Redesigning a minibinder against arsenate reductase

The target is arsenate reductase from Weissella, shown here in a form that may be one domain of the protein. The binder is a minibinder of 66 residues.

Target sequence: MKHQDGLELYVVGTRKQRKVSKQVADFLQQHHLTYRLIQVKQAFPMSFSEFCEVLAWTNKATRDKEILALTMSEQQHRLFSQPNKVTGPIIVQWRDNEIVKAKFGIVDLEMFISKDERHRHLCSALDELQRADMREYATTNHEKAVVRSQNCGW
Starting binder sequence: SSALARAAYELAEHAGNGPSSEAADIIFEIWDLMDDLEEEDDDSPSSKEKQARVRALAIRLLRLAQ

Modelled complex:
Amino acid sequence: MKHQDGLELYVVGTRKQRKVSKQVADFLQQHHLTYRLIQVKQAFPMSFSEFCEVLAWTNKATRDKEILALTMSEQQHRLFSQPNKVTGPIIVQWRDNEIVKAKFGIVDLEMFISKDERHRHLCSALDELQRADMREYATTNHEKAVVRSQNCGW
Amino acid sequence: SSALARAAYELAEHAGNGPSSEAADIIFEIWDLMDDLEEEDDDSPSSKEKQARVRALAIRLLRLAQ
């Protein structure tokens, strides 16, 4: 499946979940981050393999106790088939048809705000992150390469 | 109503590519209204009011895309 480069905001669930998605969209707009807004009703617009990569960016993709009781493989399949069980929204950065990073819900956004004493400079910091899009890409790819090298016994 | 749903979802998909804050808010409201309409009788007064709201929001969204 081909993915256009950039940020995609996947909006899952019903009206209550959309309120959280609205907060994320407002955050992206406030910090001048360009994104594509994508509704997920019955299926994620990605392969199962891609979805599993996205899930690897969080340790809490769902709050459903029945799904949490399953094996990891079963959780992946169940969440792929039941998007409304995913704790969304999800932001995915695509580059060259690969996932550069993914963030889930409000918690990931709070990491950008963890410097409370500097919250009034948040727009400047996110402008730097937008310009550092190339640096985040390079840093993330380096970190993935290092992890892959360590895991493959190189 | 089926034609309205397809048009509303298609418009929201196109407008969702780099939306402004106002465009995003309109898209979210359209999605909420369409969810309600899927569960309601098309002929009810509530359903007809929501259909009219969706049309009004779609027109606003088209104007924002200009």

Everything below, structures and binding outcomes alike, comes from computation; nothing has been measured at the bench.

The site combines two kinds of surface. The target's helices supply Arg15, Arg18, Ser21, Lys22, Ala25, Asp26 and Gln29, with Lys41 in a nearby loop, so much of it is positively charged. Between and beside these lie greasier residues, Val11 and Leu37, on strands. The target's Thr34, Tyr35 and Arg36 form an edge that the binder's first loop approaches.

In the starting design, binder helix 2 does most of the work. Phe28 and Trp31 cover Val11 and Leu37, while Asp32, Asp35, Asp36 and Glu38 form salt bridges with the target's arginines and Lys41. Tyr9, on binder helix 1, hydrogen-bonds to Lys41. The loop from Asn17 to Pro19 runs along Tyr35 and Arg36. Each variant below is built on the incumbent, meaning the best design so far, and is compared with it.

1. What happens when the loop proline just before helix 2 becomes a branched, greasy residue, Pro19Ile? Result: the variant is predicted to bind far more weakly, and the incumbent stays. Pro19 rests against the target's Tyr35, and its backbone hydrogen-bonds to Gln29. With Ile19 the model finds no binding arrangement it can trust, so no new contacts can be read. Proline's rigid ring may help hold the loop in shape, something isoleucine cannot do.

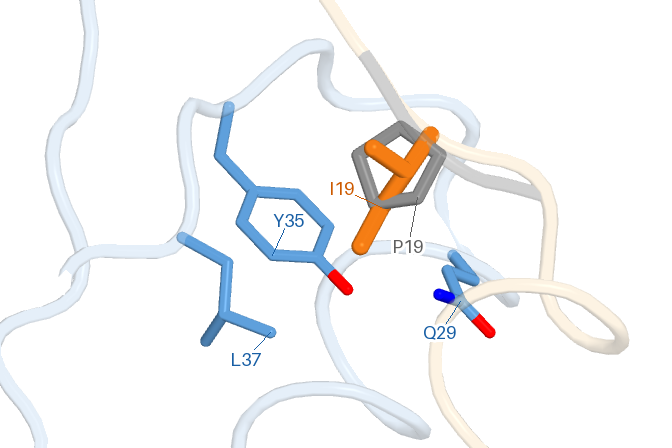
Close-up of Pro19Ile, with the old side chain in gray, the new one in orange and target residues Gln29, Tyr35 and Leu37 in blue. Only one of the repeated predictions is pictured each time, with dashes for its possible hydrogen bonds; a bond that most other predictions lack is treated as absent in the text.

2. Can an aromatic residue on helix 2 take on a hydroxyl group, Phe28Tyr? Result: this edit is predicted to weaken binding greatly, so it is not kept. Phe28 touches the target's Val11, Arg18, Ser21, Lys22 and Leu37. The tyrosine variant yields no reliable pose. A likely reason is that the added polar group sits poorly in a contact that is partly greasy.

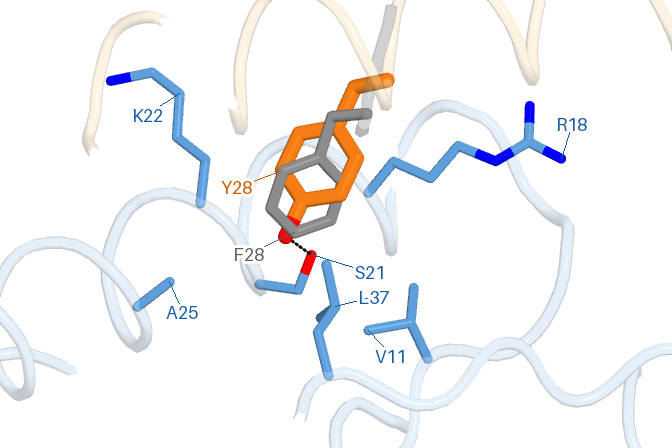
Close-up of Phe28Tyr, with target residues Val11, Arg18, Ser21, Lys22, Ala25 and Leu37.

3. What does a proline do near the start of helix 2, in Ser21Pro? Result: the variant is predicted to bind more tightly and becomes the incumbent. Ser21 has only marginal contact with the target's Asp26 and Gln29, whereas Pro21 rests firmly against Gln29. The larger, less polar side chain probably offers more surface for that contact.

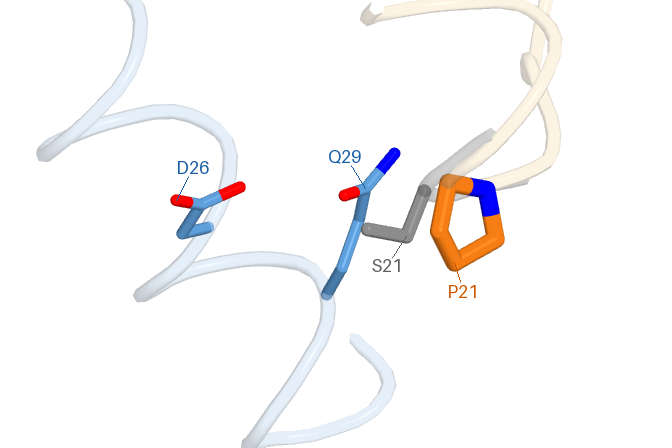
Close-up of Ser21Pro, with target residues Asp26 and Gln29.

4. How does the same region take two long, charged side chains, Ser20Lys with Pro21Lys? Result: the pair is predicted to bind far more weakly, and the incumbent keeps Ser20 and Pro21. Before the edits, the backbone of Ser20 hydrogen-bonds to the target's Gln29, which Pro21 also touches. Afterwards no dependable pose remains. Adding positive charge near a largely positive site may be unfavorable, but the two edits cannot be separated.

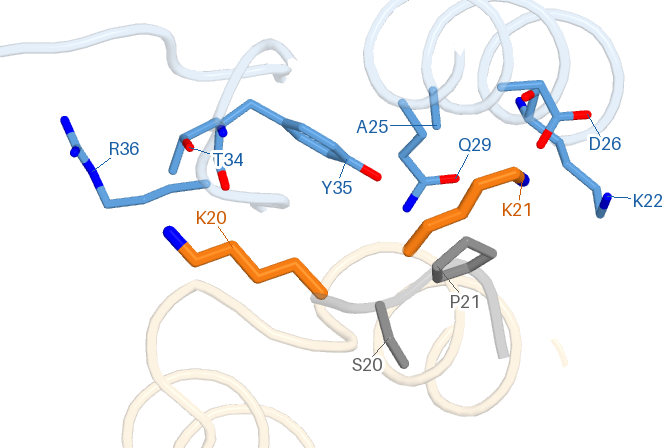
Close-up of Ser20Lys and Pro21Lys, laid onto the earlier design's pose, with target residues Lys22, Ala25, Asp26, Gln29, Thr34, Tyr35 and Arg36.

5. Do a loop edit and a helix edit work together, Pro19Val with Phe28Tyr? Result: binding is predicted to be far weaker, and neither edit is carried forward. Pro19 contributes its contact with the target's Tyr35 and a backbone hydrogen bond to Gln29; Phe28 now reaches Ala25 as well as its earlier partners. The variant has no trustworthy pose. Phe28Tyr alone fared just as badly in variant 2, so the effect of valine stays unclear.

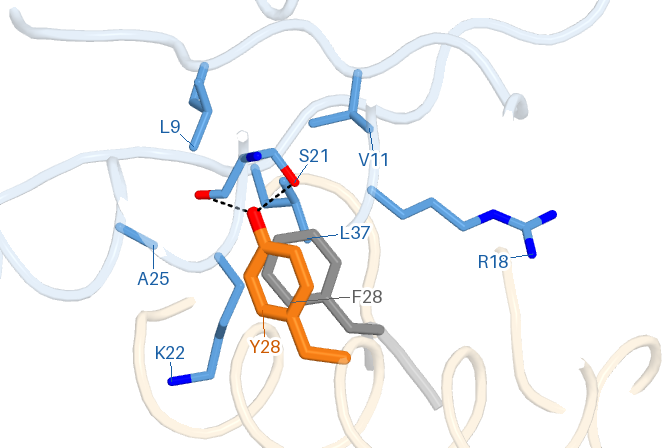
Close-up of Phe28Tyr, with target residues Leu9, Val11, Arg18, Ser21, Lys22, Ala25 and Leu37.

6. What if both large aromatics of helix 2 change, Phe28Tyr with Trp31Asp? Result: the variant is predicted to bind far more weakly and is dropped. Trp31 lies over the target's Val11, Arg18, Leu37 and Gln39, beside the surface covered by Phe28. No confident arrangement survives the edits. Aspartate is small and charged, so it could not replace the tryptophan's broad greasy contact, though Phe28Tyr may account for much of the loss.

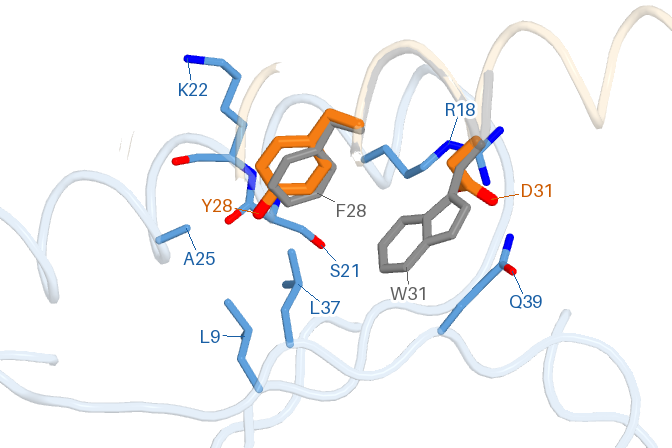
Close-up of Phe28Tyr and Trp31Asp, laid onto the earlier design's pose, with target residues Leu9, Arg18, Ser21, Lys22, Ala25, Leu37 and Gln39.

7. Can a charged residue in the middle of helix 2 give way to a greasy one, Asp32Ile? Result: the edit is predicted to make binding far weaker, so Asp32 remains. It lies against the target's Arg15 and forms a salt bridge with Arg18. With Ile32 the model settles on no reliable pose. The simplest inference is that isoleucine has no negative charge to offer the arginines.

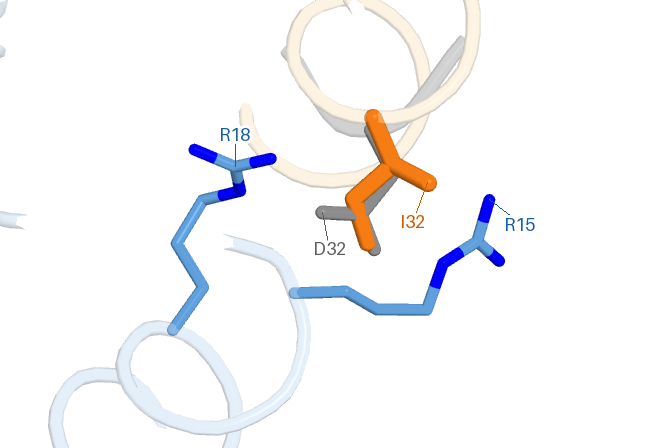
Close-up of Asp32Ile, laid onto the earlier design's pose, with target residues Arg15 and Arg18.

8. Is a larger aromatic useful on helix 1, in Tyr9Trp? Result: the variant is predicted to bind far more weakly, and Tyr9 stays. The tyrosine's hydrogen bond to the target's Lys41 disappears. Trp9 instead rests against Gln39 and Lys41, while the backbone of Pro19 loses its hydrogen bond to Gln29. Tryptophan is bulkier and lacks tyrosine's hydroxyl, so added contact may not repay the lost polar one.

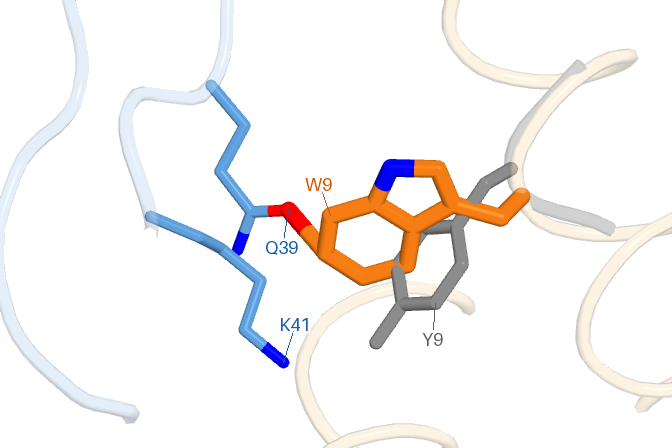
Close-up of Tyr9Trp, with target residues Gln39 and Lys41.

9. What do longer, polar side chains do in the first loop, Asn17Gln with Gly18His? Result: together they are predicted to bind more tightly, and both enter the incumbent. Gln17 keeps the contact with the target's Arg36. His18 keeps the backbone pairing with Tyr35 and adds a hydrogen bond from its side chain to that residue's backbone. The pose shifts: Trp31 gains a hydrogen bond to Gln39, and Pro19 loses its backbone bond to Gln29. The new polar contacts may explain the gain, but neither edit can be credited alone.

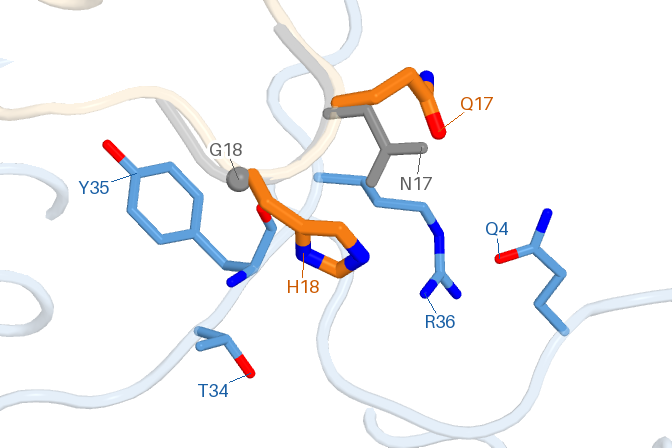
Close-up of Gly18His and Asn17Gln, with target residues Gln4, Thr34, Tyr35 and Arg36.

10. Can the loop and helix 2 both turn greasier, Pro19Val with Asp32Phe? Result: this variant is predicted to bind far more weakly and is not kept. In the incumbent, Pro19 touches the target's Tyr35, while Asp32 forms salt bridges with Arg15 and Arg18 and a backbone hydrogen bond to Arg15. No reliable pose is left. Losing the negative charge probably hurts, though valine's share cannot be isolated.

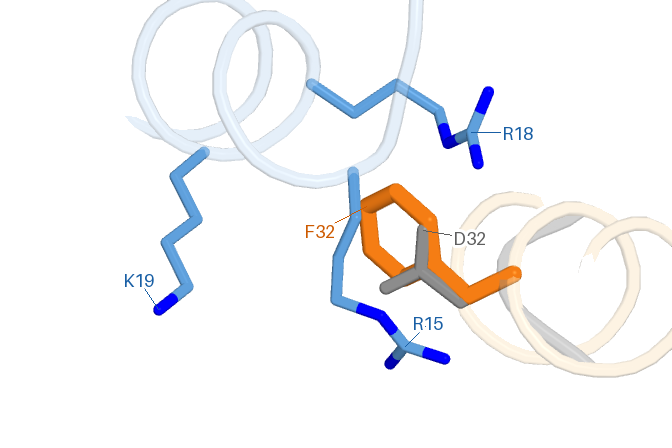
Close-up of Asp32Phe, laid onto the earlier design's pose, with target residues Arg15, Arg18 and Lys19.

11. If polarity is kept but charge removed, as in Asp32Gln, is that enough? Result: the edit is predicted to weaken binding greatly, and the aspartate stays. Gln32 still touches the target's Arg15, but both salt bridges and the backbone hydrogen bond to Arg15 are gone. Trp31 also loses its contact with Arg18 and its hydrogen bond to Gln39. This suggests that the negative charge itself matters here, beyond mere polarity.

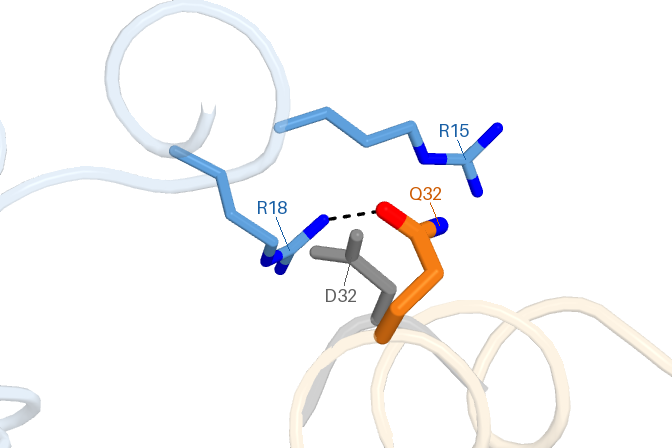
Close-up of Asp32Gln, with target residues Arg15 and Arg18.

12. Could a large aromatic serve in the loop, in Pro19Phe? Result: binding is predicted to be far weaker, so Pro19 is retained. Phe19 leaves the target's Tyr35 for Leu37, resting against it and pairing with its backbone. The whole pose shifts, costing Tyr9 its bond to Lys41, Gly16 its backbone pairing with Leu37, and Gln17 its contact with Arg36. The bulky ring probably displaces the loop.

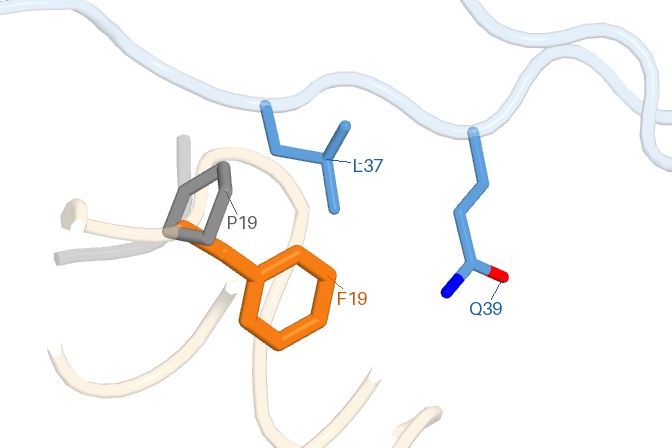
Close-up of Pro19Phe, with the old binder laid onto the new pose, and target residues Leu37 and Gln39.

13. Can the tryptophan move one place along helix 2, Trp31Leu with Asp32Trp? Result: the variant is predicted to bind far more weakly, and neither edit is kept. Leu31 gives up contact with the target's Val11 and Leu37, along with the hydrogen bond to Gln39. Trp32 touches Arg15, Arg18 and Lys22 but has no charge for a salt bridge. Both losses are plausible causes, and the pair does not separate them.

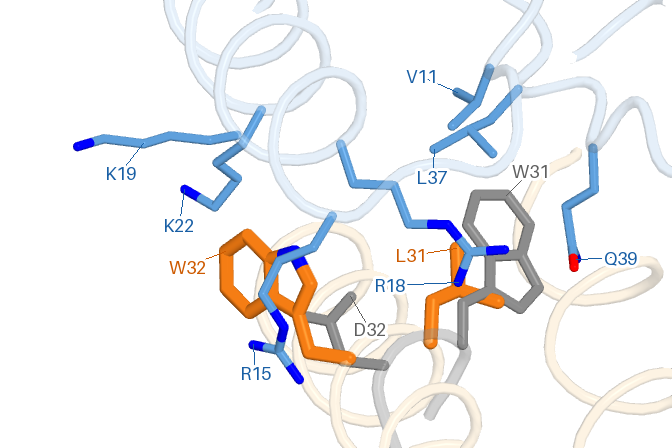
Close-up of Trp31Leu and Asp32Trp, with target residues Val11, Arg15, Arg18, Lys19, Lys22, Leu37 and Gln39.

14. What follows from trimming two aromatics, Tyr9Gly with Phe28Leu? Result: the pair is predicted to bind far more weakly, and the incumbent is unchanged. Gly9 makes no lasting contact, so the hydrogen bond to the target's Lys41 is lost. Leu28 keeps Val11 and Lys22 but gives up Arg18, Ser21, Ala25 and Leu37. Smaller side chains simply seem to cover less, though the blame cannot be divided.

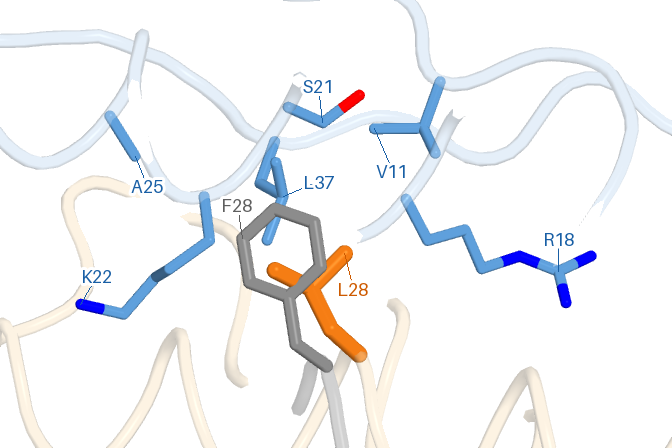
Close-up of Phe28Leu, with target residues Val11, Arg18, Ser21, Lys22, Ala25 and Leu37.

15. Does the loop histidine tolerate a greasy replacement, His18Ile? Result: the edit is predicted to make binding far weaker, and His18 stays. Both of its hydrogen bonds to the target's Tyr35 vanish, and Ile18 rests against Thr34 instead. Elsewhere, Phe28 loses Ala25 and Trp31 loses its bond to Gln39. Isoleucine's side chain has no polar group with which to replace the histidine's hydrogen bond.

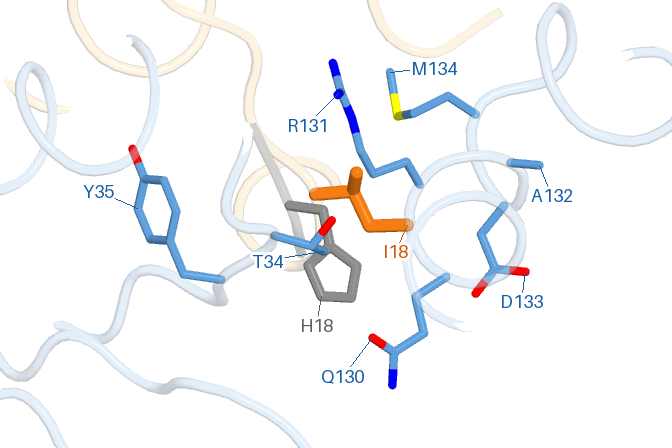
Close-up of His18Ile, with the old binder laid onto the new pose, and target residues Thr34, Tyr35, Gln130, Arg131, Ala132, Asp133 and Met134.

16. What does shrinking a helix 2 residue do when it lies away from the target, in Ile26Ala? Result: the variant is predicted to bind more tightly and becomes the incumbent. Neither side chain makes lasting contact with the target. The one recorded change is next door, where Asp25 now rests against Lys22. Opposite charges make that contact plausible, but the contacts do not really explain the gain.

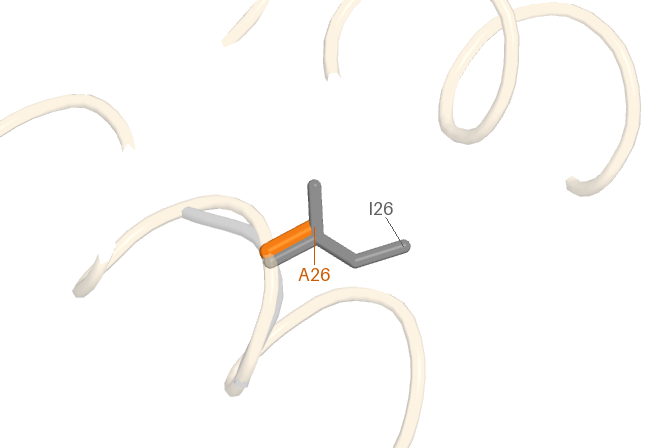
Close-up of Ile26Ala, with no target residue close enough to be drawn.

17. Can helix 2 take a longer acid and a reversed charge, Asp35Glu with Glu39Lys? Result: the pair is predicted to bind about as tightly as the incumbent, so neither edit is carried forward. Glu35 keeps the salt bridge with the target's Arg18, touches Thr14 and adds a side-chain hydrogen bond to the backbone of Arg15. Position 39 has no lasting contact before or after. Keeping the acid at 35 may preserve what matters there; why the extra contacts bring no predicted gain is unclear.

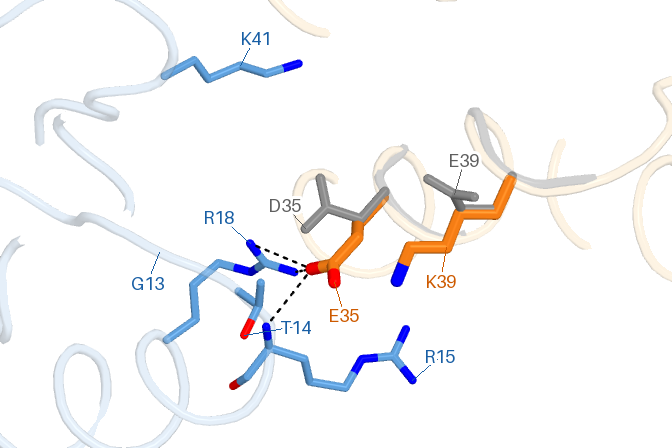
Close-up of Asp35Glu and Glu39Lys, with target residues Gly13, Thr14, Arg15, Arg18 and Lys41.

The best design overall is the one from variant 16. It carries Ser21Pro, Asn17Gln, Gly18His and Ile26Ala, and is predicted to bind far more tightly than the starting design.

Final binder sequence: SSALARAAYELAEHAGQHPSPEAADAIFEIWDLMDDLEEEDDDSPSSKEKQARVRALAIRLLRLAQ

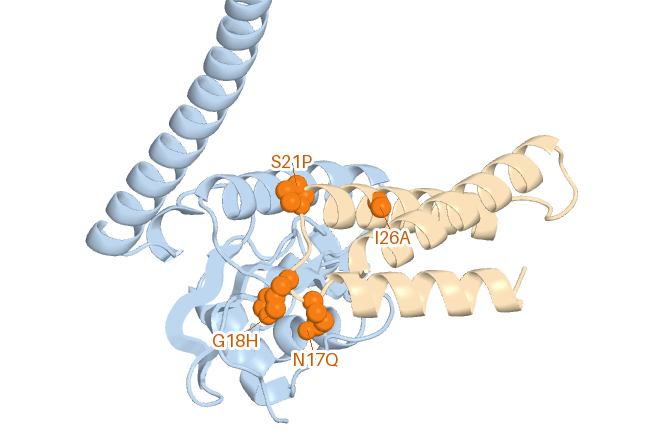
The whole final complex, with the target in pale blue, the binder in pale orange, and the side chains that differ from the start as orange spheres.

What this target wants from a binder

The predictions favor a helix that pairs a greasy aromatic face with negative charge. Position 28 wants phenylalanine: tyrosine fails even alone, and leucine fails alongside another edit. Tryptophan suits position 31, but its replacements were only tried in company, so that lesson is less certain. Position 32 wants an acid facing Arg15 and Arg18; glutamine and isoleucine each fail alone. At 35, glutamate appears to serve as well as aspartate, although it was tested with a second edit. Asp36 and Glu38 also form salt bridges, but were never varied.

Around that helix, the predictions favor tyrosine at 9 for its bond to Lys41, and proline at 19, where isoleucine and phenylalanine each fail alone. Proline also does better than serine at 21. At 18, histidine is clearly preferred to isoleucine, while its advantage over glycine was seen only together with glutamine at 17. Alanine at 26 shows that a position without target contact can still matter.

What to avoid, on these predictions, is removing the acid at 32, adding a hydroxyl at 28, putting bulkier side chains at 19, or placing paired lysines at 20 and 21.